User: The target is a bacterial YbaK/aminoacyl-tRNA synthetase-associated domain-containing protein.

Target sequence: MSDPSTALFDYLENLGIKTSTHAHVPLFTVEDSQKLRGDLPGLHSKNLFVKDKKDALWLVVAEENTEIRMNHLHKTLGCARLSFGKPELLLETLGVIPGSVTPFALINDHARKVNFALDSKLAKGDILNFHPLRNDRTTTIQSDDLLRFITSLGYEIRIVDFDEEIGSF

Starting minibinder: MKTKEEKVEEFLSENEIGLTQLTGKELVRYMRETSEEKGMDLADVVKMTYEKVDEEDKKLVEKYFPKQLNQ

Predicted starting complex, target first:
Amino acid sequence: MSDPSTALFDYLENLGIKTSTHAHVPLFTVEDSQKLRGDLPGLHSKNLFVKDKKDALWLVVAEENTEIRMNHLHKTLGCARLSFGKPELLLETLGVIPGSVTPFALINDHARKVNFALDSKLAKGDILNFHPLRNDRTTTIQSDDLLRFITSLGYEIRIVDFDEEIGSF
Amino acid sequence: MKTKEEKVEEFLSENEIGLTQLTGKELVRYMRETSEEKGMDLADVVKMTYEKVDEEDKKLVEKYFPKQLNQ
Repeated sequence: MSDPSTALFDYLENLGIKTSTHAHVPLFTVEDSQKLRGDLPGLHSKNLFVKDKKDALWLVVAEENTEIRMNHLHKTLGCARLSFGKPELLLETLGVIPGSVTPFALINDHARKVNFALDSKLAKGDILNFHPLRNDRTTTIQSDDLLRFITSLGYEIRIVDFDEEIGSF
Repeated sequence: MKTKEEKVEEFLSENEIGLTQLTGKELVRYMRETSEEKGMDLADVVKMTYEKVDEEDKKLVEKYFPKQLNQ
């Protein structure tokens, strides 16, 4: 059975991007990840695959402690009202199941259909952690290298400050 | 005029998956805000969501809304 991460790591190597990858038990939820991933340095994320009522697709990647208000997110992104993407659409578009959503999965969006939003906390971070297309591994990457990976695929990156856009009141 | 069931079906048609992508705090807020926006009782939102979602999402609903599931 082929490793789903092989093409990803080849692509990253061709860009000169250094990563390290750590094995752990399979993680299915954000809460499981926070409890079971082990002690890795750097920031961790949560990753939402969402669709607006005009069929625009978004991958929203936020620092794991950033509060996302799902019913407000469309105002933050400047799009129509959002809902979660269905599992078959996620698999067709990004090649992953719901427990494995990651910015690395944009390599599988061959039609470049997905809009990408990144939490400013992650963009300002140093070392970031994401699943490499499988939920029993975590790959460590520098923030600037993640941005290079994403832009190399042809995406624009929407940087979002979720704490300021939601309002603190 | 839409019934409570029709309002819930509209909500669920737009939100079949994705609860595992939220933390517990976010999940609770999402369900409460949806209840308020749709004018539906929270227990009804919770129960109908529970019936429509996959097994991983059911576990989260059980964890964060046990009282509403038992009403």

Model: All structures and outcomes here are computed predictions, unconfirmed by experiment.

User: If the binder has lysine in place of Arg29, valine in place of Tyr30 and glutamate in place of Lys63, what do you anticipate for predicted binding?

Model: A predicted decline, so the starting design remains the reference, the best so far. There, Arg29 and Lys63 form salt bridges with target Glu67 and Glu31, while Tyr30 rests against target Met70 and Asn71. The variant cannot be placed reliably; charge reversal or ring loss may contribute.

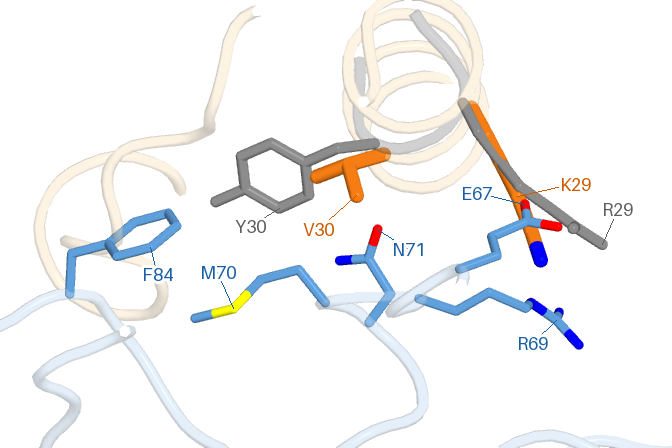
The Lys29 and Val30 substitutions are overlaid on the earlier pose, with old side chains gray, new ones orange and target residues, including Glu67 and Met70, blue. Dashes in these pictures mark polar contacts in a single prediction; the text follows the consensus of the predictions, so the two can differ.

User: Which is predicted to bind more tightly, the reference or a variant with leucine in place of Asn15, serine in place of Gln21 and asparagine in place of Leu22?

Model: The reference, by prediction. Its Gln21 hydrogen-bonds to the backbone of target Phe49, and Leu22 packs against target Phe84, which Asn15 only grazes. The variant's pose is uncertain, but serine may be too short and asparagine too polar.

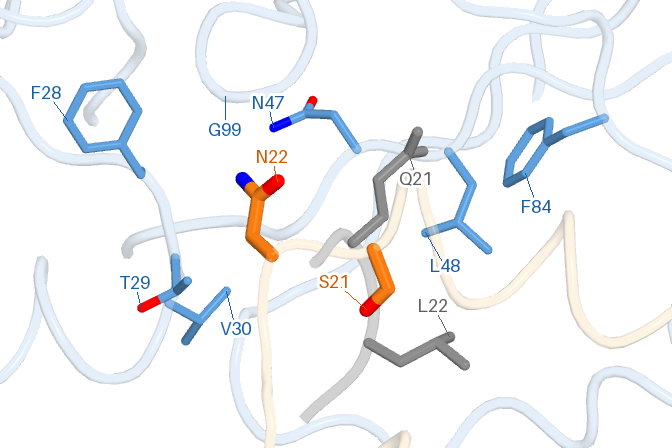
The Ser21 and Asn22 substitutions appear with target Leu48 and Phe84.

User: Could tyrosine in place of Leu22, tryptophan in place of Glu26 and histidine in place of Lys63 tighten the modelled hold?

Model: No, a looser hold is predicted, without a dependable pose. Glu26 and Lys63 originally pair with target Lys46 and Glu31, salt bridges that largely neutral rings probably cannot replace.

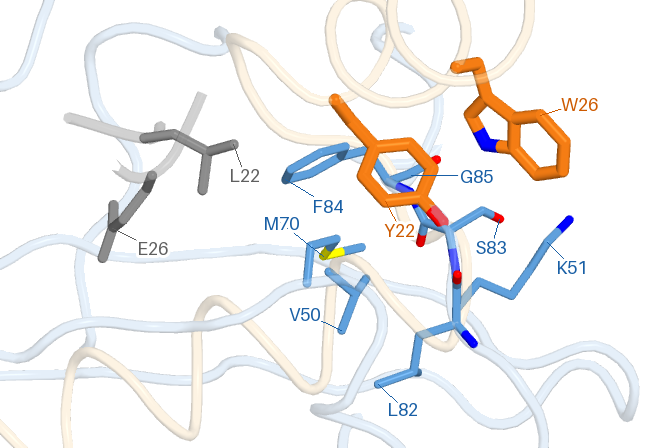
The Trp26 and Tyr22 substitutions are overlaid on the earlier pose, with target Met70 and Phe84.

User: Does computed affinity rise or fall with arginine in place of Glu16, serine in place of Thr20 and glycine in place of Met40?

Model: Neither; predicted affinity is about the same, and the reference stays. In the binder's first helix, position 16 trades a salt bridge with target Lys86 for packing against Pro87, and position 20 trades contact with target Thr29 for a backbone hydrogen bond to Val30. These exchanges may cancel out.

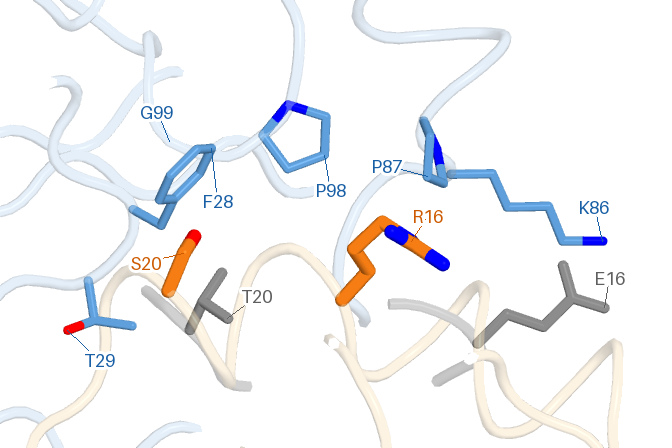
The Ser20 and Arg16 substitutions appear with target Thr29, Lys86 and Pro87.

User: What do you expect from tyrosine in place of Ile17, alanine in place of Arg29 and serine in place of Glu33?

Model: A decline in modelled binding, with the placement unresolved. In the reference, Ile17 lies along target Gly85 to Pro87, while Arg29 and Glu33 pair with target Glu67 and Arg69. Removing those charges plausibly loosens the binder's second helix.

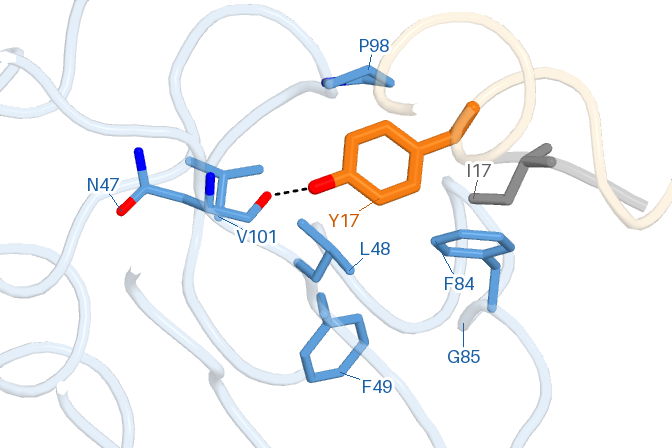
The Tyr17 substitution appears with target Phe84, Gly85 and Pro98.

User: Compare tyrosine in place of Ile17, tyrosine in place of Thr23 and histidine in place of Gly24 with the reference: which is expected to bind more tightly?

Model: The reference is predicted to. Its loop skims the target at Thr23, and the Gly24 backbone hydrogen-bonds to target Glu31. Rings might crowd this approach, though no trustworthy pose shows it.

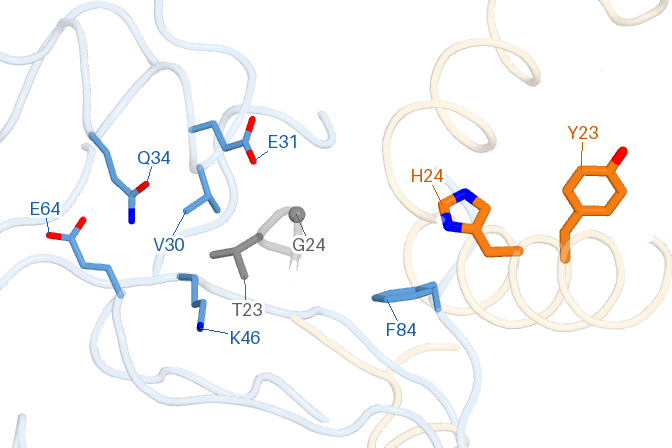
The Tyr23 and His24 substitutions are overlaid on the earlier pose, with target Val30 and Glu31.

User: Could leucine in place of Asn15 and phenylalanine in place of Tyr30 tighten the computed hold?

Model: Yes, a far tighter hold is predicted, and this becomes the reference. The binder shifts, and its ring at 30 moves from target Met70 and Asn71 to Phe84, while Leu15 makes no lasting contact. Dropping the hydroxyl may suit that nonpolar patch, but neither substitution is tested alone.

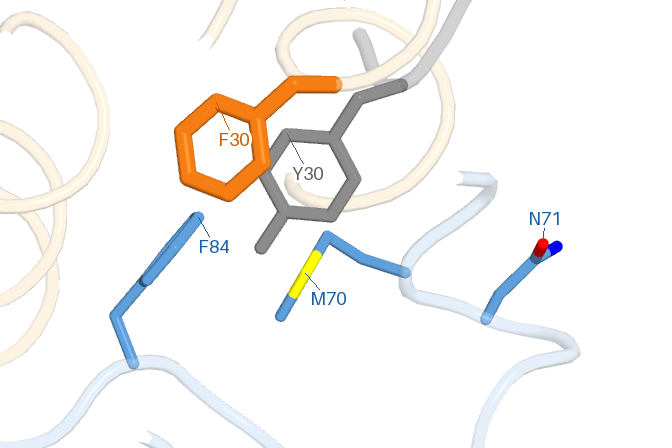
The Phe30 substitution appears with target Met70, Asn71 and Phe84.

User: Is modelled affinity gained or lost with alanine in place of Glu16, isoleucine in place of Thr20 and lysine in place of Glu33?

Model: Much predicted affinity is lost, and no clear pose emerges. In the reference, Glu16 and Thr20 touch target Pro98, and Glu33 pairs with target Arg69. Lysine could turn that attraction into repulsion.

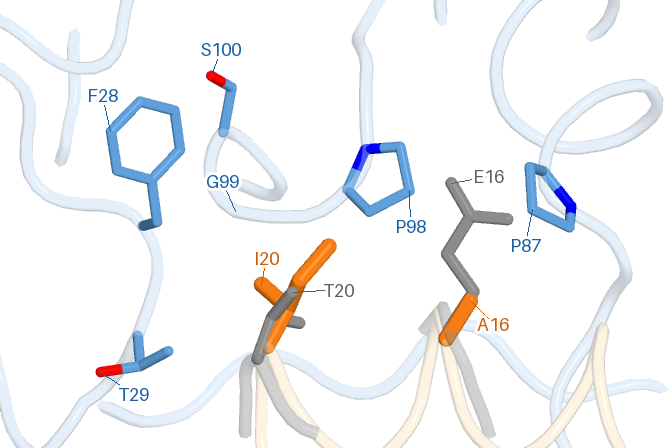
The Ile20 and Ala16 substitutions are overlaid on the earlier pose, with target Pro87 and Pro98.

User: What do you anticipate from histidine in place of Thr20 and leucine in place of Met40?

Model: A large predicted decline. His20 keeps threonine's contacts and adds a hydrogen bond to the backbone of target Phe28; position 40 stays off the interface. Binder Glu16 and Ile17 leave target Pro98, so the larger side chain may displace its neighbors.

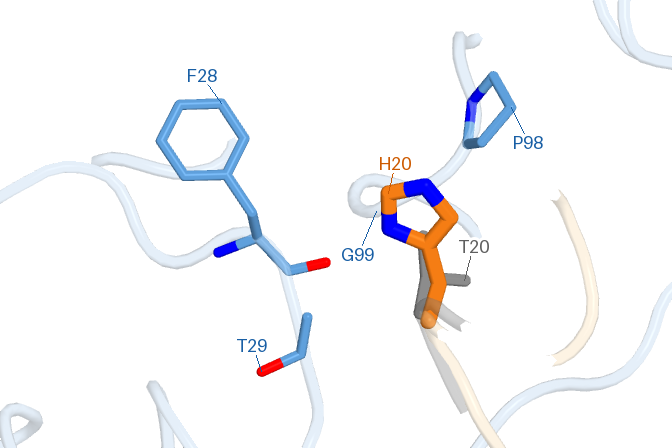
The His20 substitution appears with target Phe28 and Pro98.

User: Which is expected to bind more tightly, the reference or a variant with histidine in place of Thr20 and aspartate in place of Glu33?

Model: The reference, by a wide predicted margin. Asp33 keeps the salt bridge to target Arg69, but binder Glu16 again leaves target Pro98. His20, shared with the previous trial, is the likelier cause.

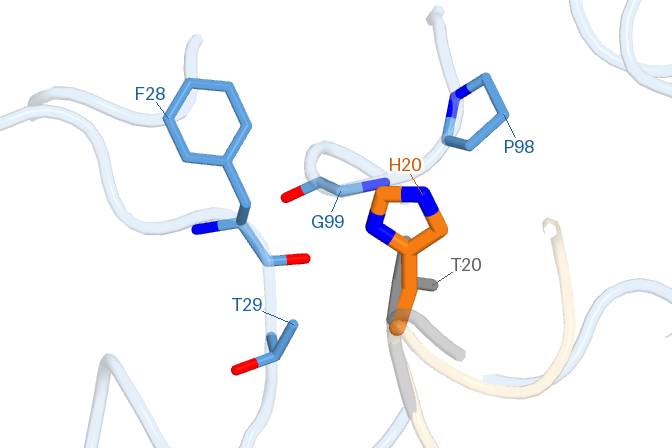
The His20 substitution appears with target Phe28, Pro98 and Gly99.

User: Could alanine in place of Ser35, asparagine in place of Asp41 and lysine in place of Glu56 strengthen the predicted hold?

Model: Yes, the modelled hold is tighter, making this the reference. None of the new residues steadily touches the target. Removing Glu56 from the fourth helix may ease repulsion from target Glu31, but also costs a salt bridge with target Lys35, so the cause is unclear.

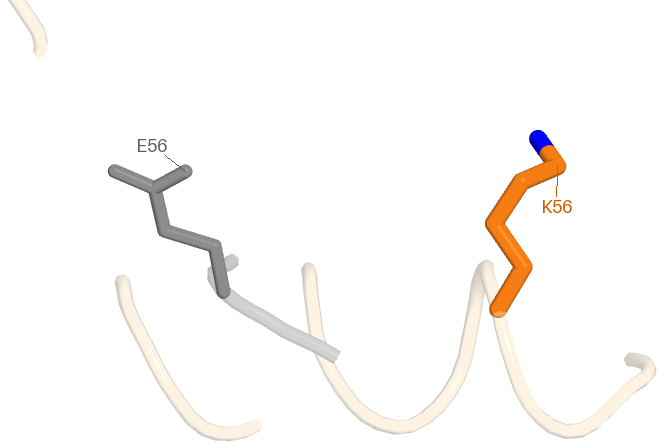
The Lys56 substitution is shown with the old binder overlaid on the new pose and no target residue close enough to draw.

User: Does expected affinity rise or fall with tyrosine in place of Leu22 and leucine in place of Lys63?

Model: Predicted affinity falls sharply. Leu22 nestles among target Leu48, Ile68 and Phe84, whereas tyrosine meets only Phe84, suggesting a poorer fit. Leu63 also gives up the salt bridge with target Glu31.

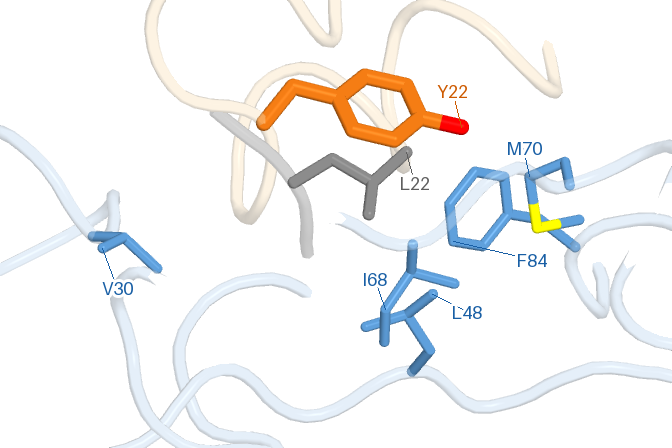
The Tyr22 substitution appears with target Leu48, Ile68 and Phe84.

User: What do you expect from tryptophan in place of Leu19 and tryptophan in place of Glu26?

Model: A steep decline in computed binding, with no reliable placement. Leu19 ordinarily touches target Thr29, while Glu26 pairs with target Lys46 and hydrogen-bonds to the Ile68 backbone. That polar site probably suits an acid better than a bulky ring.

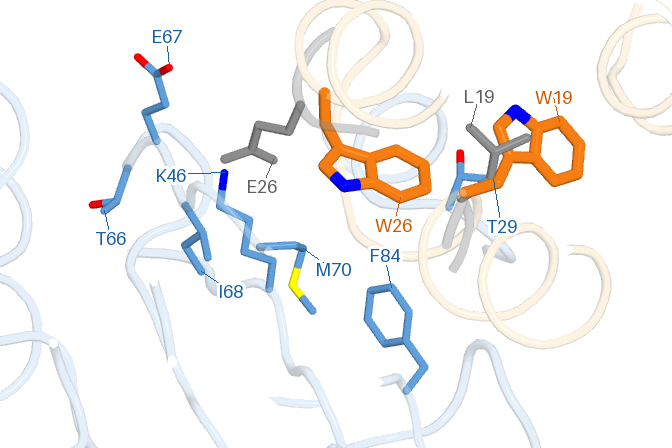
The Trp26 and Trp19 substitutions appear with target Thr29, Lys46 and Ile68.

User: Compare phenylalanine in place of Leu19 and leucine in place of Gln21 with the reference: which is predicted to bind more tightly?

Model: The reference is predicted to, by far. Phe19 only brushes target Thr29. Leu21 still packs against target Leu48 and Phe84 but lacks the amide that bonds to the Phe49 backbone, so packing alone may not suffice.

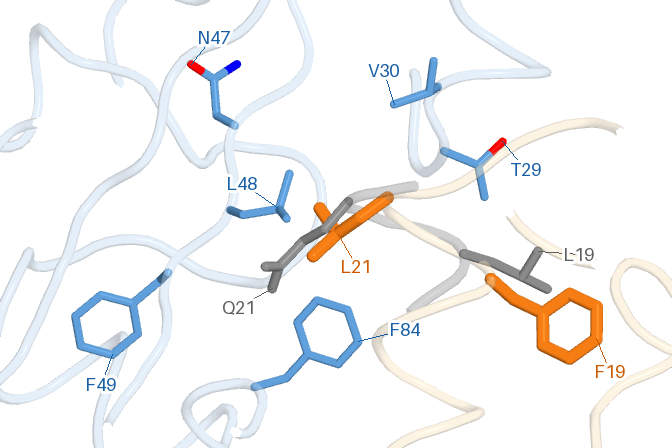
The Leu21 and Phe19 substitutions appear with target Thr29, Leu48 and Phe49.

User: Could aspartate in place of Glu26, aspartate in place of Glu33 and histidine in place of Lys56 tighten the modelled hold?

Model: Yes, a tighter hold is expected, and this becomes the reference. The shorter acids keep their salt bridges with target Lys46 and Arg69, and Asp33 adds packing against target Asn71. Unlike lysine, His56 hydrogen-bonds to target Glu31. Any of these substitutions could contribute.

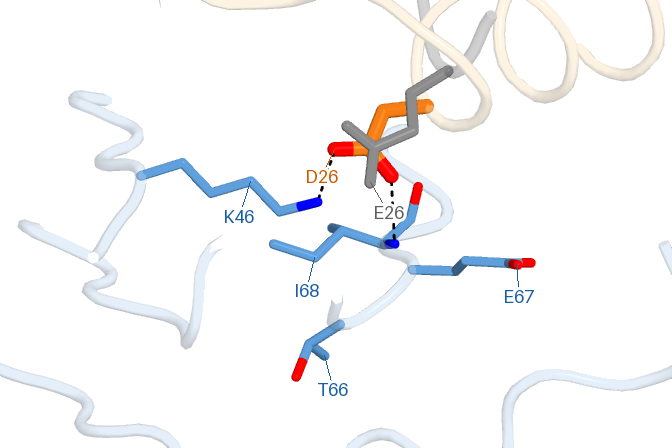
The Asp26 substitution appears with target Lys46 and Ile68.

User: Is computed affinity gained or lost with leucine in place of Gln21, asparagine in place of Arg29 and tyrosine in place of Phe30?

Model: A large loss is predicted. Leu21 forfeits hydrogen bonds to the target backbone at Phe49 and Gly85. Asn29 reduces the salt bridge with target Glu67 to a hydrogen bond and misses target Ile166 and Phe169. Tyr30 keeps phenylalanine's partners, so the other changes look more responsible.

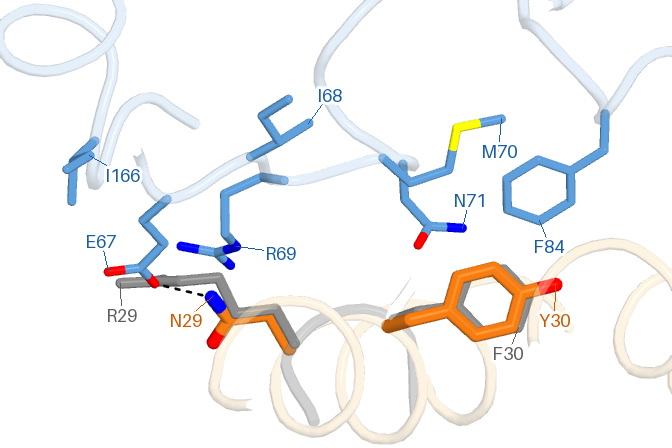
The Asn29 and Tyr30 substitutions appear with target Glu67, Met70 and Phe84.

User: What do you anticipate from asparagine in place of Arg29 and phenylalanine in place of Asp33?

Model: A large predicted decline. Salt bridges to target Glu67 and Arg69 disappear, the binder shifts, and its Gln21 leaves target Phe49. Phe33 lies against target Met70 and Asn71, apparently too little compensation.

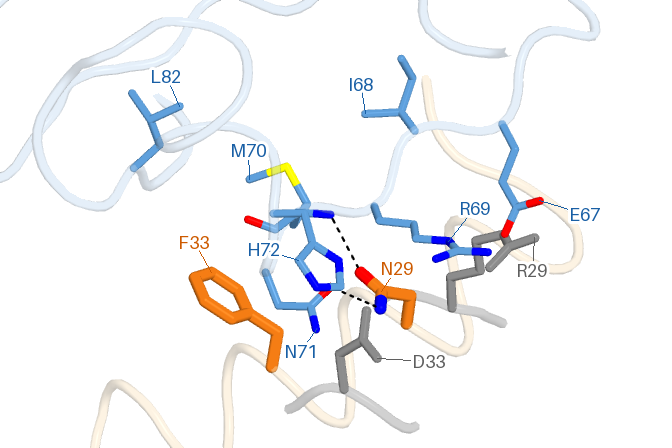
The Asn29 and Phe33 substitutions appear with target Glu67, Arg69 and Asn71.

User: Which is predicted to bind more tightly, the reference or a variant with leucine in place of Asp26, tyrosine in place of Phe30 and glutamine in place of Thr34?

Model: The reference, by a large computed margin. Its Asp26 pairs with target Lys46, Phe30 contacts target Met70 and Phe84, and Thr34 hydrogen-bonds to target Asn71. The variant's pose is uncertain, but every trial removing the acid at 26 fares worse, suggesting that charge matters.

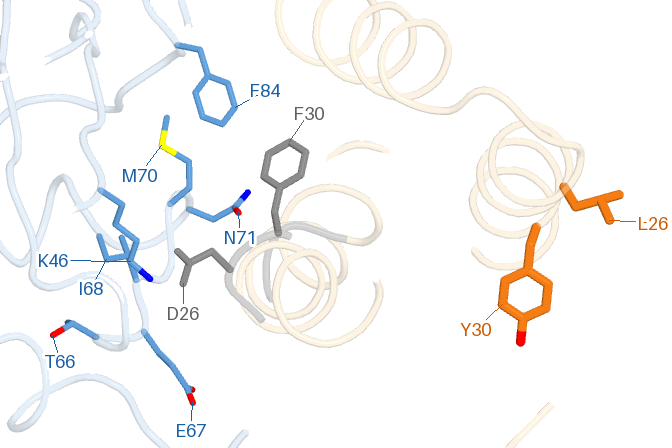
The Leu26 and Tyr30 substitutions are overlaid on the earlier pose, with target Lys46, Met70 and Phe84.

User: Could tryptophan in place of Gln21, aspartate in place of Val28 and arginine in place of His56 tighten the modelled hold?

Model: No, the predicted hold is far looser. Trp21 reaches additional nonpolar target residues, Leu90, Pro98 and Val101, but loses glutamine's hydrogen bonds. Positions 28 and 56 also let go of target Phe169 and Glu31, respectively. The added packing seemingly cannot repay these losses.

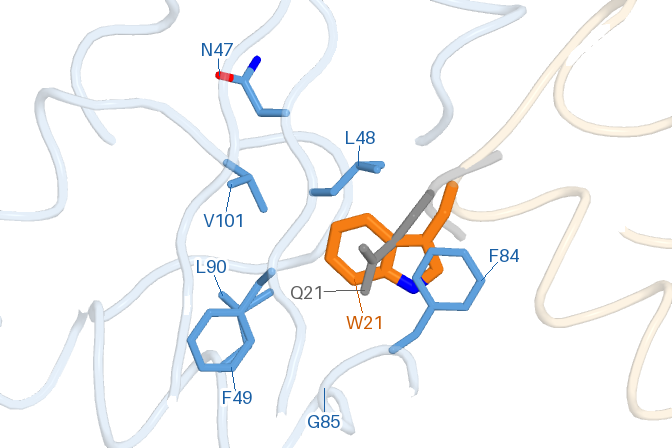
The Trp21 substitution appears with target Phe49, Phe84, Leu90 and Val101.

User: Which design is best overall?

Model: The one carrying Leu15, Asp26, Phe30, Asp33, Ala35, Asn41 and His56. It has a confidently modelled interface and far better predicted binding than the start.

Its sequence: MKTKEEKVEEFLSELEIGLTQLTGKDLVRFMRDTAEEKGMNLADVVKMTYEKVDEHDKKLVEKYFPKQLNQ

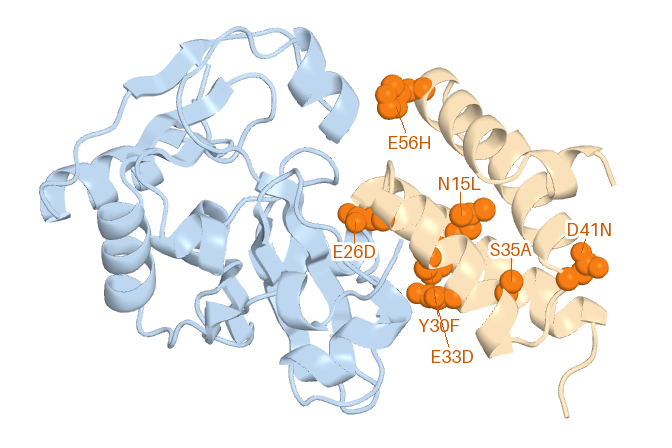
The whole complex shows the target in pale blue, the binder in pale orange and side chains that differ from the start as orange spheres.

User: What does this target want from a binder?

Model: The predictions favor a nonpolar center with well-matched polar contacts around it. Binder Ile17, Leu22 and Phe30 gather on target Phe84, while the amide of Gln21 bonds to the target backbone. Along the second helix, the predictions favor acids at 26 and 33 facing target Lys46 and Arg69, and arginine at 29 facing target Glu67. At the edges, Val28 meets target Phe169, Thr34 and Glu37 bond to target Asn71, and His56 bonds to target Glu31.

The predictions disfavor removing those second-helix charges, trading Gln21's hydrogen bonds for hydrophobic bulk, and placing rings at binder positions 17, 19, 20 or 22. Because the substitutions come in groups, each single-position preference remains an inference.